# A nanobody against a bacterial DUF2284 protein

The target was a bacterial protein containing DUF2284, a domain of unknown function, and the sequence used may represent only one domain of it. The binder was a nanobody of 112 residues, numbered here sequentially along the chain.

Target sequence: MAKIVKVKVSSEVLLQDMEKFRQRAIEIGATDAKIITTDMVIIDERVRAKCTYPKCDFYGTNANCPPHAMDLDQVRKLVESYRYAIFTMLRCGTREIIKETNQVQAKNYEIVGRLEAEAFYEGYHLALAFGGGPCKQLWCPDQDCAVLQGHSCRVRLKSRSSMEGEGMDAFSMAINAGWEIYPIGTNMDPKEAPYGTKLGIVFIY

Starting nanobody: EVQLVESGGGLVQAGGSLRLSCVASGITLRNIAMAWYRQPPGNERDWVATITNKRIEYADSVKGRFTVSRDNAKNTLYLQMNSLEPEDTATYYCWDILFSIWGQGTLVTVSS

Here is the predicted structure of the unmutated complex.
Amino acid sequence: MAKIVKVKVSSEVLLQDMEKFRQRAIEIGATDAKIITTDMVIIDERVRAKCTYPKCDFYGTNANCPPHAMDLDQVRKLVESYRYAIFTMLRCGTREIIKETNQVQAKNYEIVGRLEAEAFYEGYHLALAFGGGPCKQLWCPDQDCAVLQGHSCRVRLKSRSSMEGEGMDAFSMAINAGWEIYPIGTNMDPKEAPYGTKLGIVFIY
Amino acid sequence: EVQLVESGGGLVQAGGSLRLSCVASGITLRNIAMAWYRQPPGNERDWVATITNKRIEYADSVKGRFTVSRDNAKNTLYLQMNSLEPEDTATYYCWDILFSIWGQGTLVTVSS
């Protein structure tokens, strides 16, 4: 049942709800989830630069990747407008991330998307989720982005921006949150890392 | 390993003051969101105060009487409790929000 919109919420109610959302992320399928304050979100120009030098295959191909992603100063203002977020971690086998990237990415997007929707119906009408990896890879690999053509997104209920596409240094944030993160490359021998990790964030209030 | 240890509780007469400490080990408290809760005898834990980098907030029942502070050099969170009332009798806990870690608690008893 939908709750009344929480335009102003007491810290007691907010912290109760944040703990519920943290547990809920794990119930939906996250390996772990943590409540963070938004000052723990790291926006770094070097994250944006990795999309350009060398140019990523998804650069310019969709509304959620550079150059169409938000300016980093706008992202900083966006993040500062919230107090708390749920930071999610999905641990997967290295082979799964290398060989079944879309399946892992889709699961990661499902976690943050469902959590965003549940927060919305709990009365947090401005809850906003970010996943990992480009939406075009997952939903529109063989189609031009409808948004860039002046139309509505074909998958607007599922599609989300990624943390890294908006300049968030998700790996540093995960290390600061106490998680172990190993970089995984597409051509990597799976034995060279113990596991892979997908990250997501849902800004709540 | 992350641990939180509260201290400073005890018996105090109504109108008195106490200062509680929460010492952290295994983490640095600088810039970490922390909270104080209390559990009155036979009741559930109630929120008392939260400190983040941006703000300090208090429950209405303690506002103006209790003050949260932290000393980063000592890795310690404090709760200064003034004008204590019998209703403040409880076990007081500190809570690390990021790691979801509670201390063992320290008992405060306020006598009439």

The site combined helical target residues, including Ser11, Glu12, Met40 and Ala177, with strand residues such as Lys34, Ile35, Thr37 and Arg83. The starting nanobody met it with framework Trp47, CDR2 and CDR3.

All structures and binding outcomes described here were predicted by computer, and none was measured. Each mutant was made from, and compared with, the best design so far, called the template.

## Phe99Gly

Phe99, in the binder's CDR3, only grazed target Lys34, Ala177 and Gly178. With glycine there, the mutant was expected to be a far weaker binder and was set aside. It could not be placed reliably on the target. So light a contact hardly explains the loss, but glycine may have made the loop too flexible.

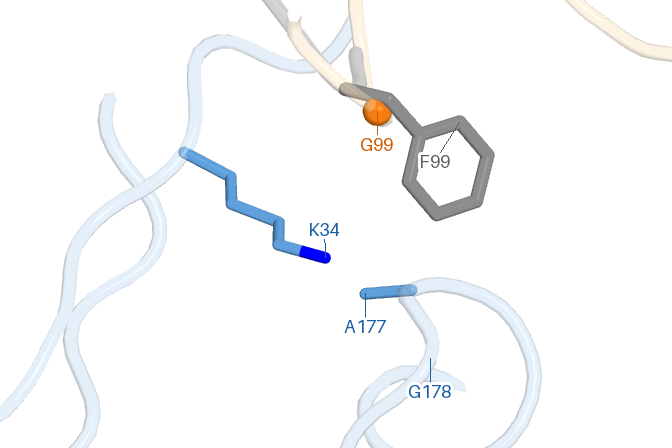
Phe99Gly near Lys34, Ala177 and Gly178, with the old side chain gray, the new one orange and target residues blue. Here and below, any dashes link polar atoms that lie close in one sampled model; the discussion ignores those that don't recur across predictions.

## Ala33Pro

Ala33 of CDR1 lightly touched target Thr37. The swap to proline was expected to give a stronger binder, and this mutant became the template. Pro33 packed against Thr37 and Met40, while binder Trp95 gained contact with target Glu19. The ring probably supplied extra nonpolar surface and steadied the backbone.

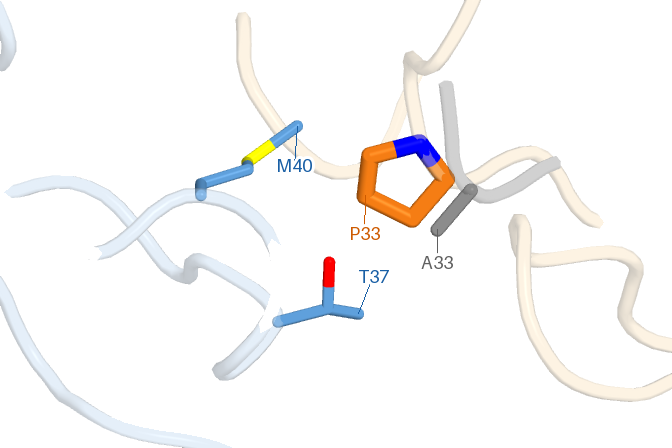
Ala33Pro beside target Thr37 and Met40.

## Arg55Glu

Arg55 of CDR2 lay against target Arg83, pairing like charges. Reversing its charge left the expected binding essentially unchanged, so arginine stayed. Glu55 did form a salt bridge with Arg83, but exposed ion pairs often barely repay the cost of shedding water.

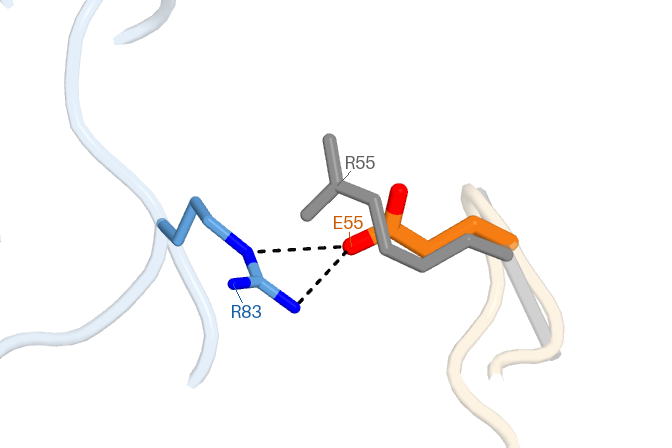
Arg55Glu beside target Arg83.

## Phe99Tyr and Ser100Leu

In the template's CDR3, Phe99 now packed on target Ala177, and Ser100 hydrogen-bonded to target Arg22. The double mutant was expected to be a weaker binder and was dropped. Tyr99 only brushed Lys34 and residues 176 to 178 of the target, and Leu100 rested on Arg22 without the hydrogen bond. The Pro33–Met40 and Trp95–Glu19 contacts also disappeared. Either swap could have been responsible.

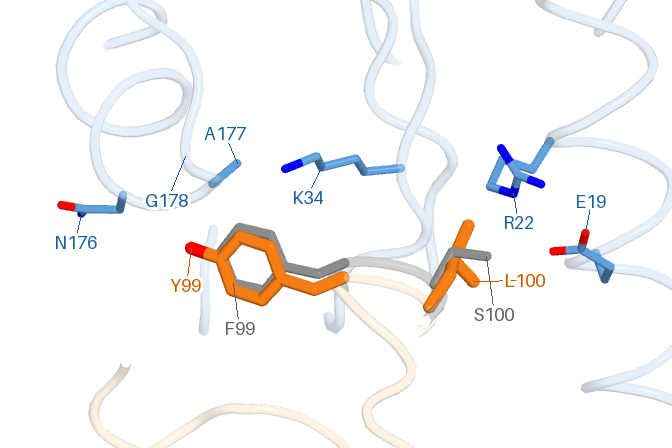
Phe99Tyr and Ser100Leu among target Glu19, Arg22, Lys34 and Ala177.

## Ile97Val

Ile97 of CDR3 packed against target Ile35. Although valine is just one carbon smaller, a far weaker binder was expected, and isoleucine was kept. Val97 still touched Ile35, but Trp95 lost Glu19, and binder Asp46 was no longer near target Glu12. These changes explain little of so large an effect, though they suggest that the nanobody had shifted.

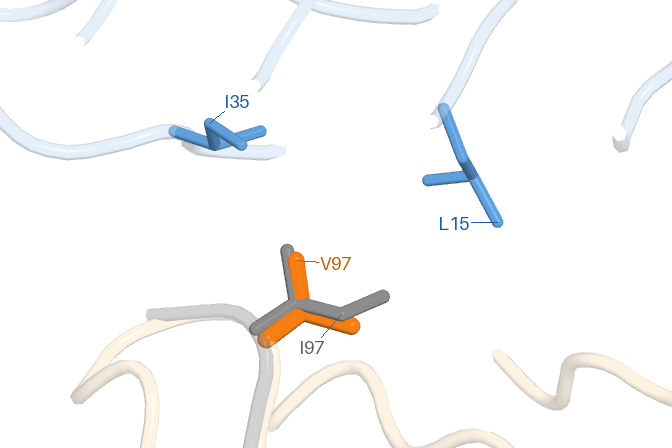
Ile97Val near target Leu15 and Ile35.

## Leu98Gly and Ser100Arg

Binder Leu98 nestled against target Lys34, Met40 and Ala177, while Ser100 bonded to Arg22. Changing both was expected to make a much weaker binder, and the template stood. No dependable binding arrangement emerged. Glycine removed a packing side chain and arginine brought positive charge toward Arg22, but their effects could not be separated.

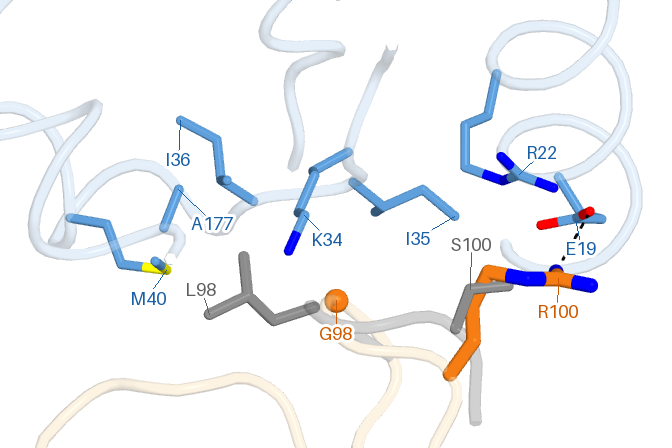
Leu98Gly and Ser100Arg near target Arg22, Lys34, Met40 and Ala177.

## Leu98Trp

The leucine touching Lys34, Met40 and Ala177 was next replaced by tryptophan alone. This mutant was expected to be a far weaker binder and was discarded. Its position on the target was uncertain, perhaps because the double ring was too large for the available space.

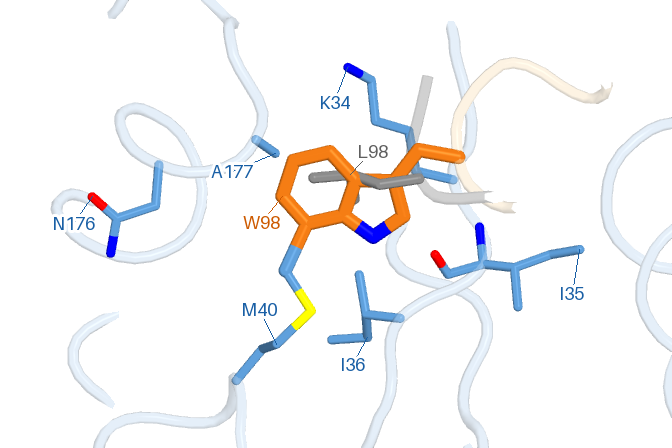
Leu98Trp near target Lys34, Met40 and Ala177.

## Phe99Asn

Binder Phe99, resting on target Ala177, was exchanged for asparagine. The result was expected to be a stronger binder and became the template. Asn99 hydrogen-bonded to target Lys34, although Pro33 lost contact with Met40. A compact amide apparently suited the lysine better than a ring did, while offering a bond and a backbone restraint that glycine could not.

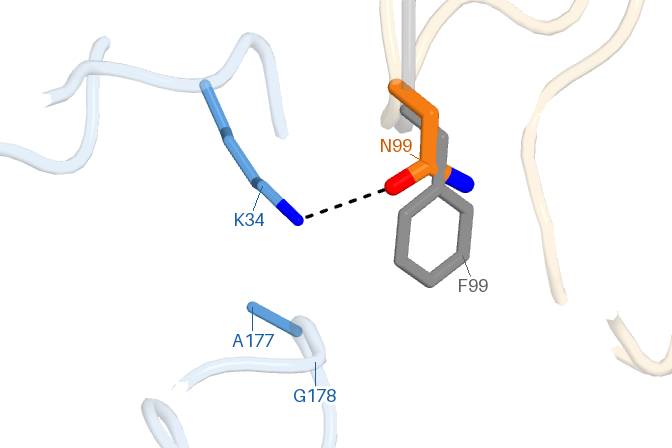
Phe99Asn near target Lys34, Ala177 and Gly178.

## Leu98Asp

Aspartate took the place of binder Leu98, which still packed on Lys34, Met40 and Ala177. A far weaker binder was expected, so leucine remained. Asp98 merely skimmed target Lys34, Ile35, Ile36 and Met40. Elsewhere Pro33 regained Met40, Ile97 reached target Leu15 and Ser100 bonded to Glu19. These gains probably could not offset lost packing and a charge in largely nonpolar surroundings.

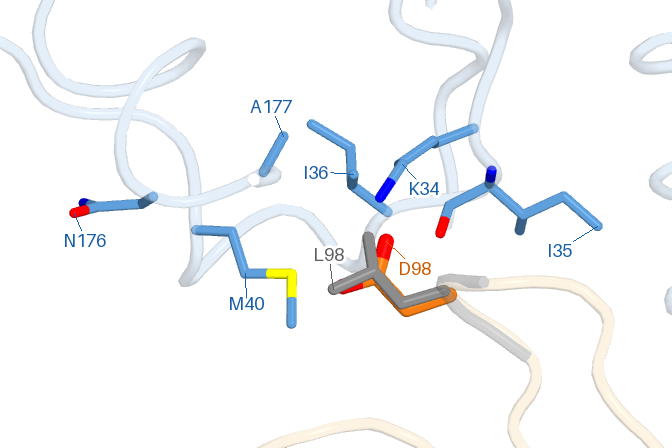
Leu98Asp near target Lys34, Ile35, Ile36 and Met40.

## Asn31Gly

Asn31 of CDR1 had only marginal contact with target Met40. The glycine mutant was expected to bind about as well as the template and was not adopted. Gly31 made no lasting contact, suggesting that the asparagine had contributed little.

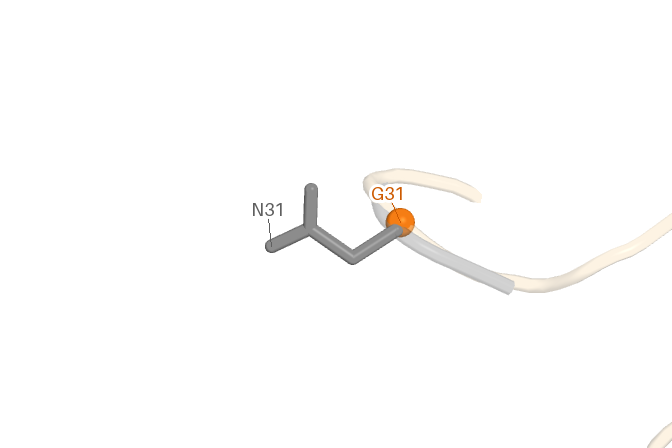
Asn31Gly, with no target residue close enough to be drawn.

## Arg30Lys and Leu98His

Arg30 of CDR1 had no persistent target contact, whereas Leu98 sat against Lys34, Met40 and Ala177. With both swaps, the nanobody was expected to be a stronger binder, and both passed into the template. Lys30 likewise stayed clear of the target. His98 kept leucine's partners and added a hydrogen bond to the backbone of target Ile35, while Ile97 gained packing on Leu15. The new bond is a plausible explanation, but neither swap was tested alone.

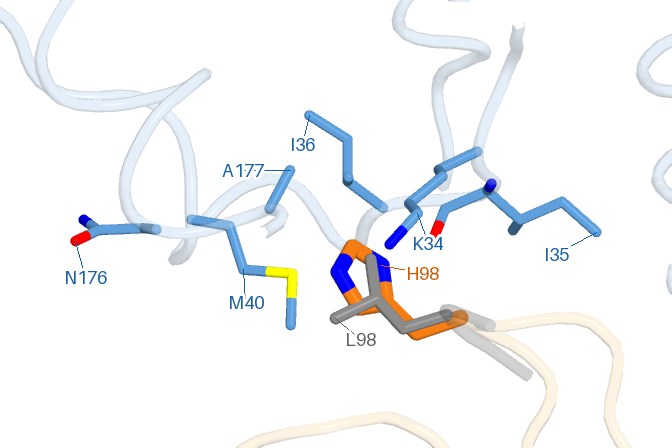
Leu98His near target Lys34, Ile35, Met40 and Ala177.

## Glu57Tyr

Glu57 of CDR2 hydrogen-bonded to target Ser11 and formed a salt bridge with Arg83. Tyrosine here was expected to yield a far weaker binder and was rejected. Tyr57 lay against Arg83 but made neither polar interaction, and binder Arg55 lost its packing on Arg83. The carboxylate had apparently anchored this part of the interface.

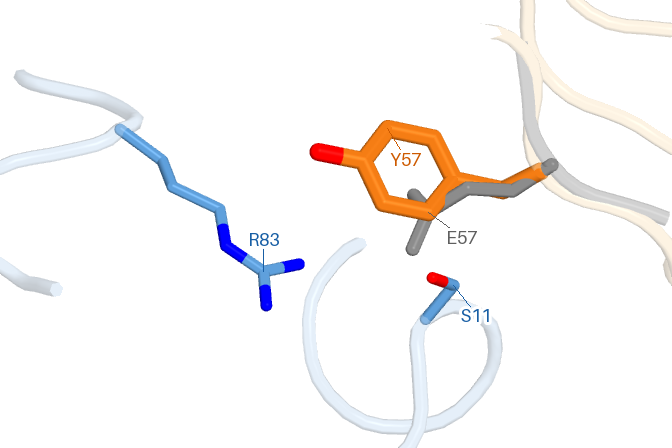
Glu57Tyr near target Ser11 and Arg83.

## His98Phe

Binder His98 combined packing on Lys34, Met40 and Ala177 with its bond to the Ile35 backbone. The phenylalanine mutant was expected to be a weaker binder, and histidine was retained. Phe98 kept the packing and added target Ile36, but its ring could not form the hydrogen bond. That bond seemed to be worth more than extra nonpolar contact.

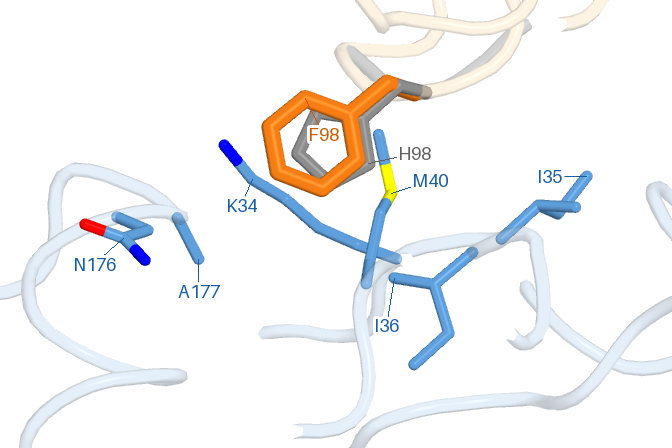
His98Phe near target Lys34, Ile35, Ile36, Met40 and Ala177.

## Ser100Tyr

Binder Ser100, hydrogen-bonded to target Arg22, was swapped for tyrosine. A weaker binder was expected, and the template was left unchanged. Tyr100 packed on Arg22 and Lys34 without the bond. Trp95 also lost Glu19, and Trp47 lost a backbone hydrogen bond with target Glu12, so the bulky ring may have nudged the nanobody out of position.

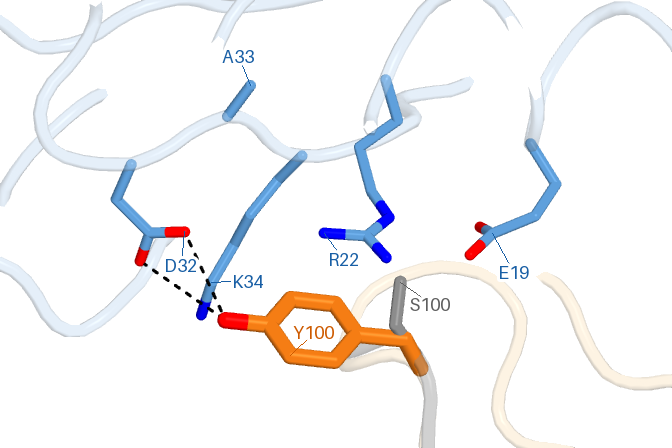
Ser100Tyr near target Glu19, Arg22 and Lys34.

## Thr28Ser

Thr28 of CDR1 made no regular contact with the target. Serine brought no appreciable change in expected binding and was not carried forward. It too stayed off the interface, where a missing methyl group presumably mattered little.

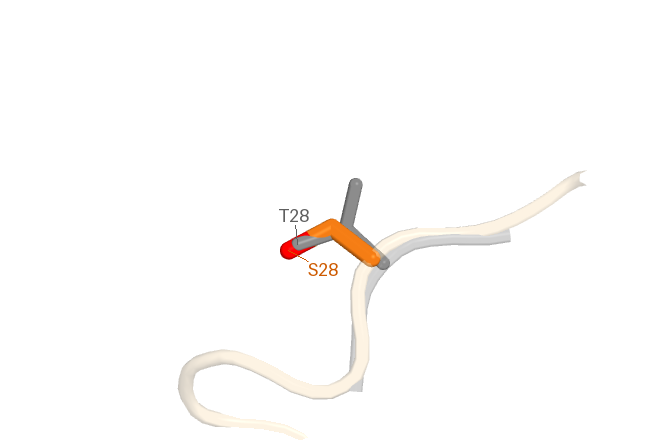
Thr28Ser, with no target residue near enough to be shown.

## Ile32Val

Ile32 of CDR1 just reached target Met40. The valine mutant was expected to be a comparable binder, so isoleucine stayed. Val32 touched Met40 just as lightly, consistent with a peripheral position.

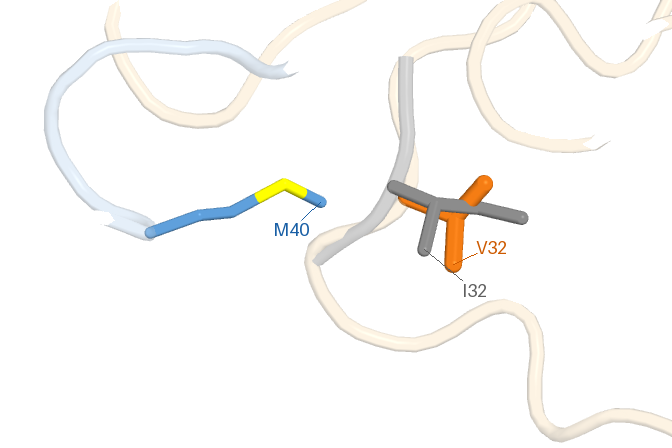
Ile32Val beside target Met40.

## The final design and what the target favored

The best design carried Arg30Lys, Ala33Pro, Leu98His and Phe99Asn. It was expected to be a far stronger binder than the starting nanobody, and its interface was modelled with confidence.

Final nanobody: EVQLVESGGGLVQAGGSLRLSCVASGITLKNIPMAWYRQPPGNERDWVATITNKRIEYADSVKGRFTVSRDNAKNTLYLQMNSLEPEDTATYYCWDIHNSIWGQGTLVTVSS

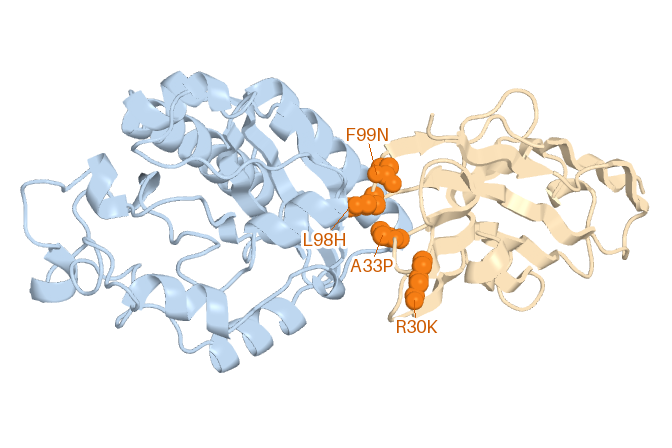
The final complex, with the target pale blue, the binder pale orange and side chains that differ from the start as orange spheres.

The predictions favored a closely fitted CDR3. Position 97 needed the full length of isoleucine, which lay against target Leu15 and Ile35. Position 98 favored a medium-sized side chain packing on Lys34, Met40 and Ala177, with histidine also able to bond to the Ile35 backbone. Small polar residues suited the neighboring positions, with Asn99 bonding to target Lys34 and Ser100 to Arg22.

Outside CDR3, the predictions favored Pro33 against target Thr37 and Met40, and Glu57 engaging Ser11 and Arg83. Binder Trp47, Thr50, Thr52, Asn53 and Trp95 also made contacts but were never varied. The swaps tried at 28, 31, 32 and 55 made little difference.

The changes to avoid, by these predictions, were shortening Ile97, putting tryptophan or aspartate at 98, placing glycine at 99, and trading the polar bonds of Glu57, His98 or Ser100 for aromatic packing.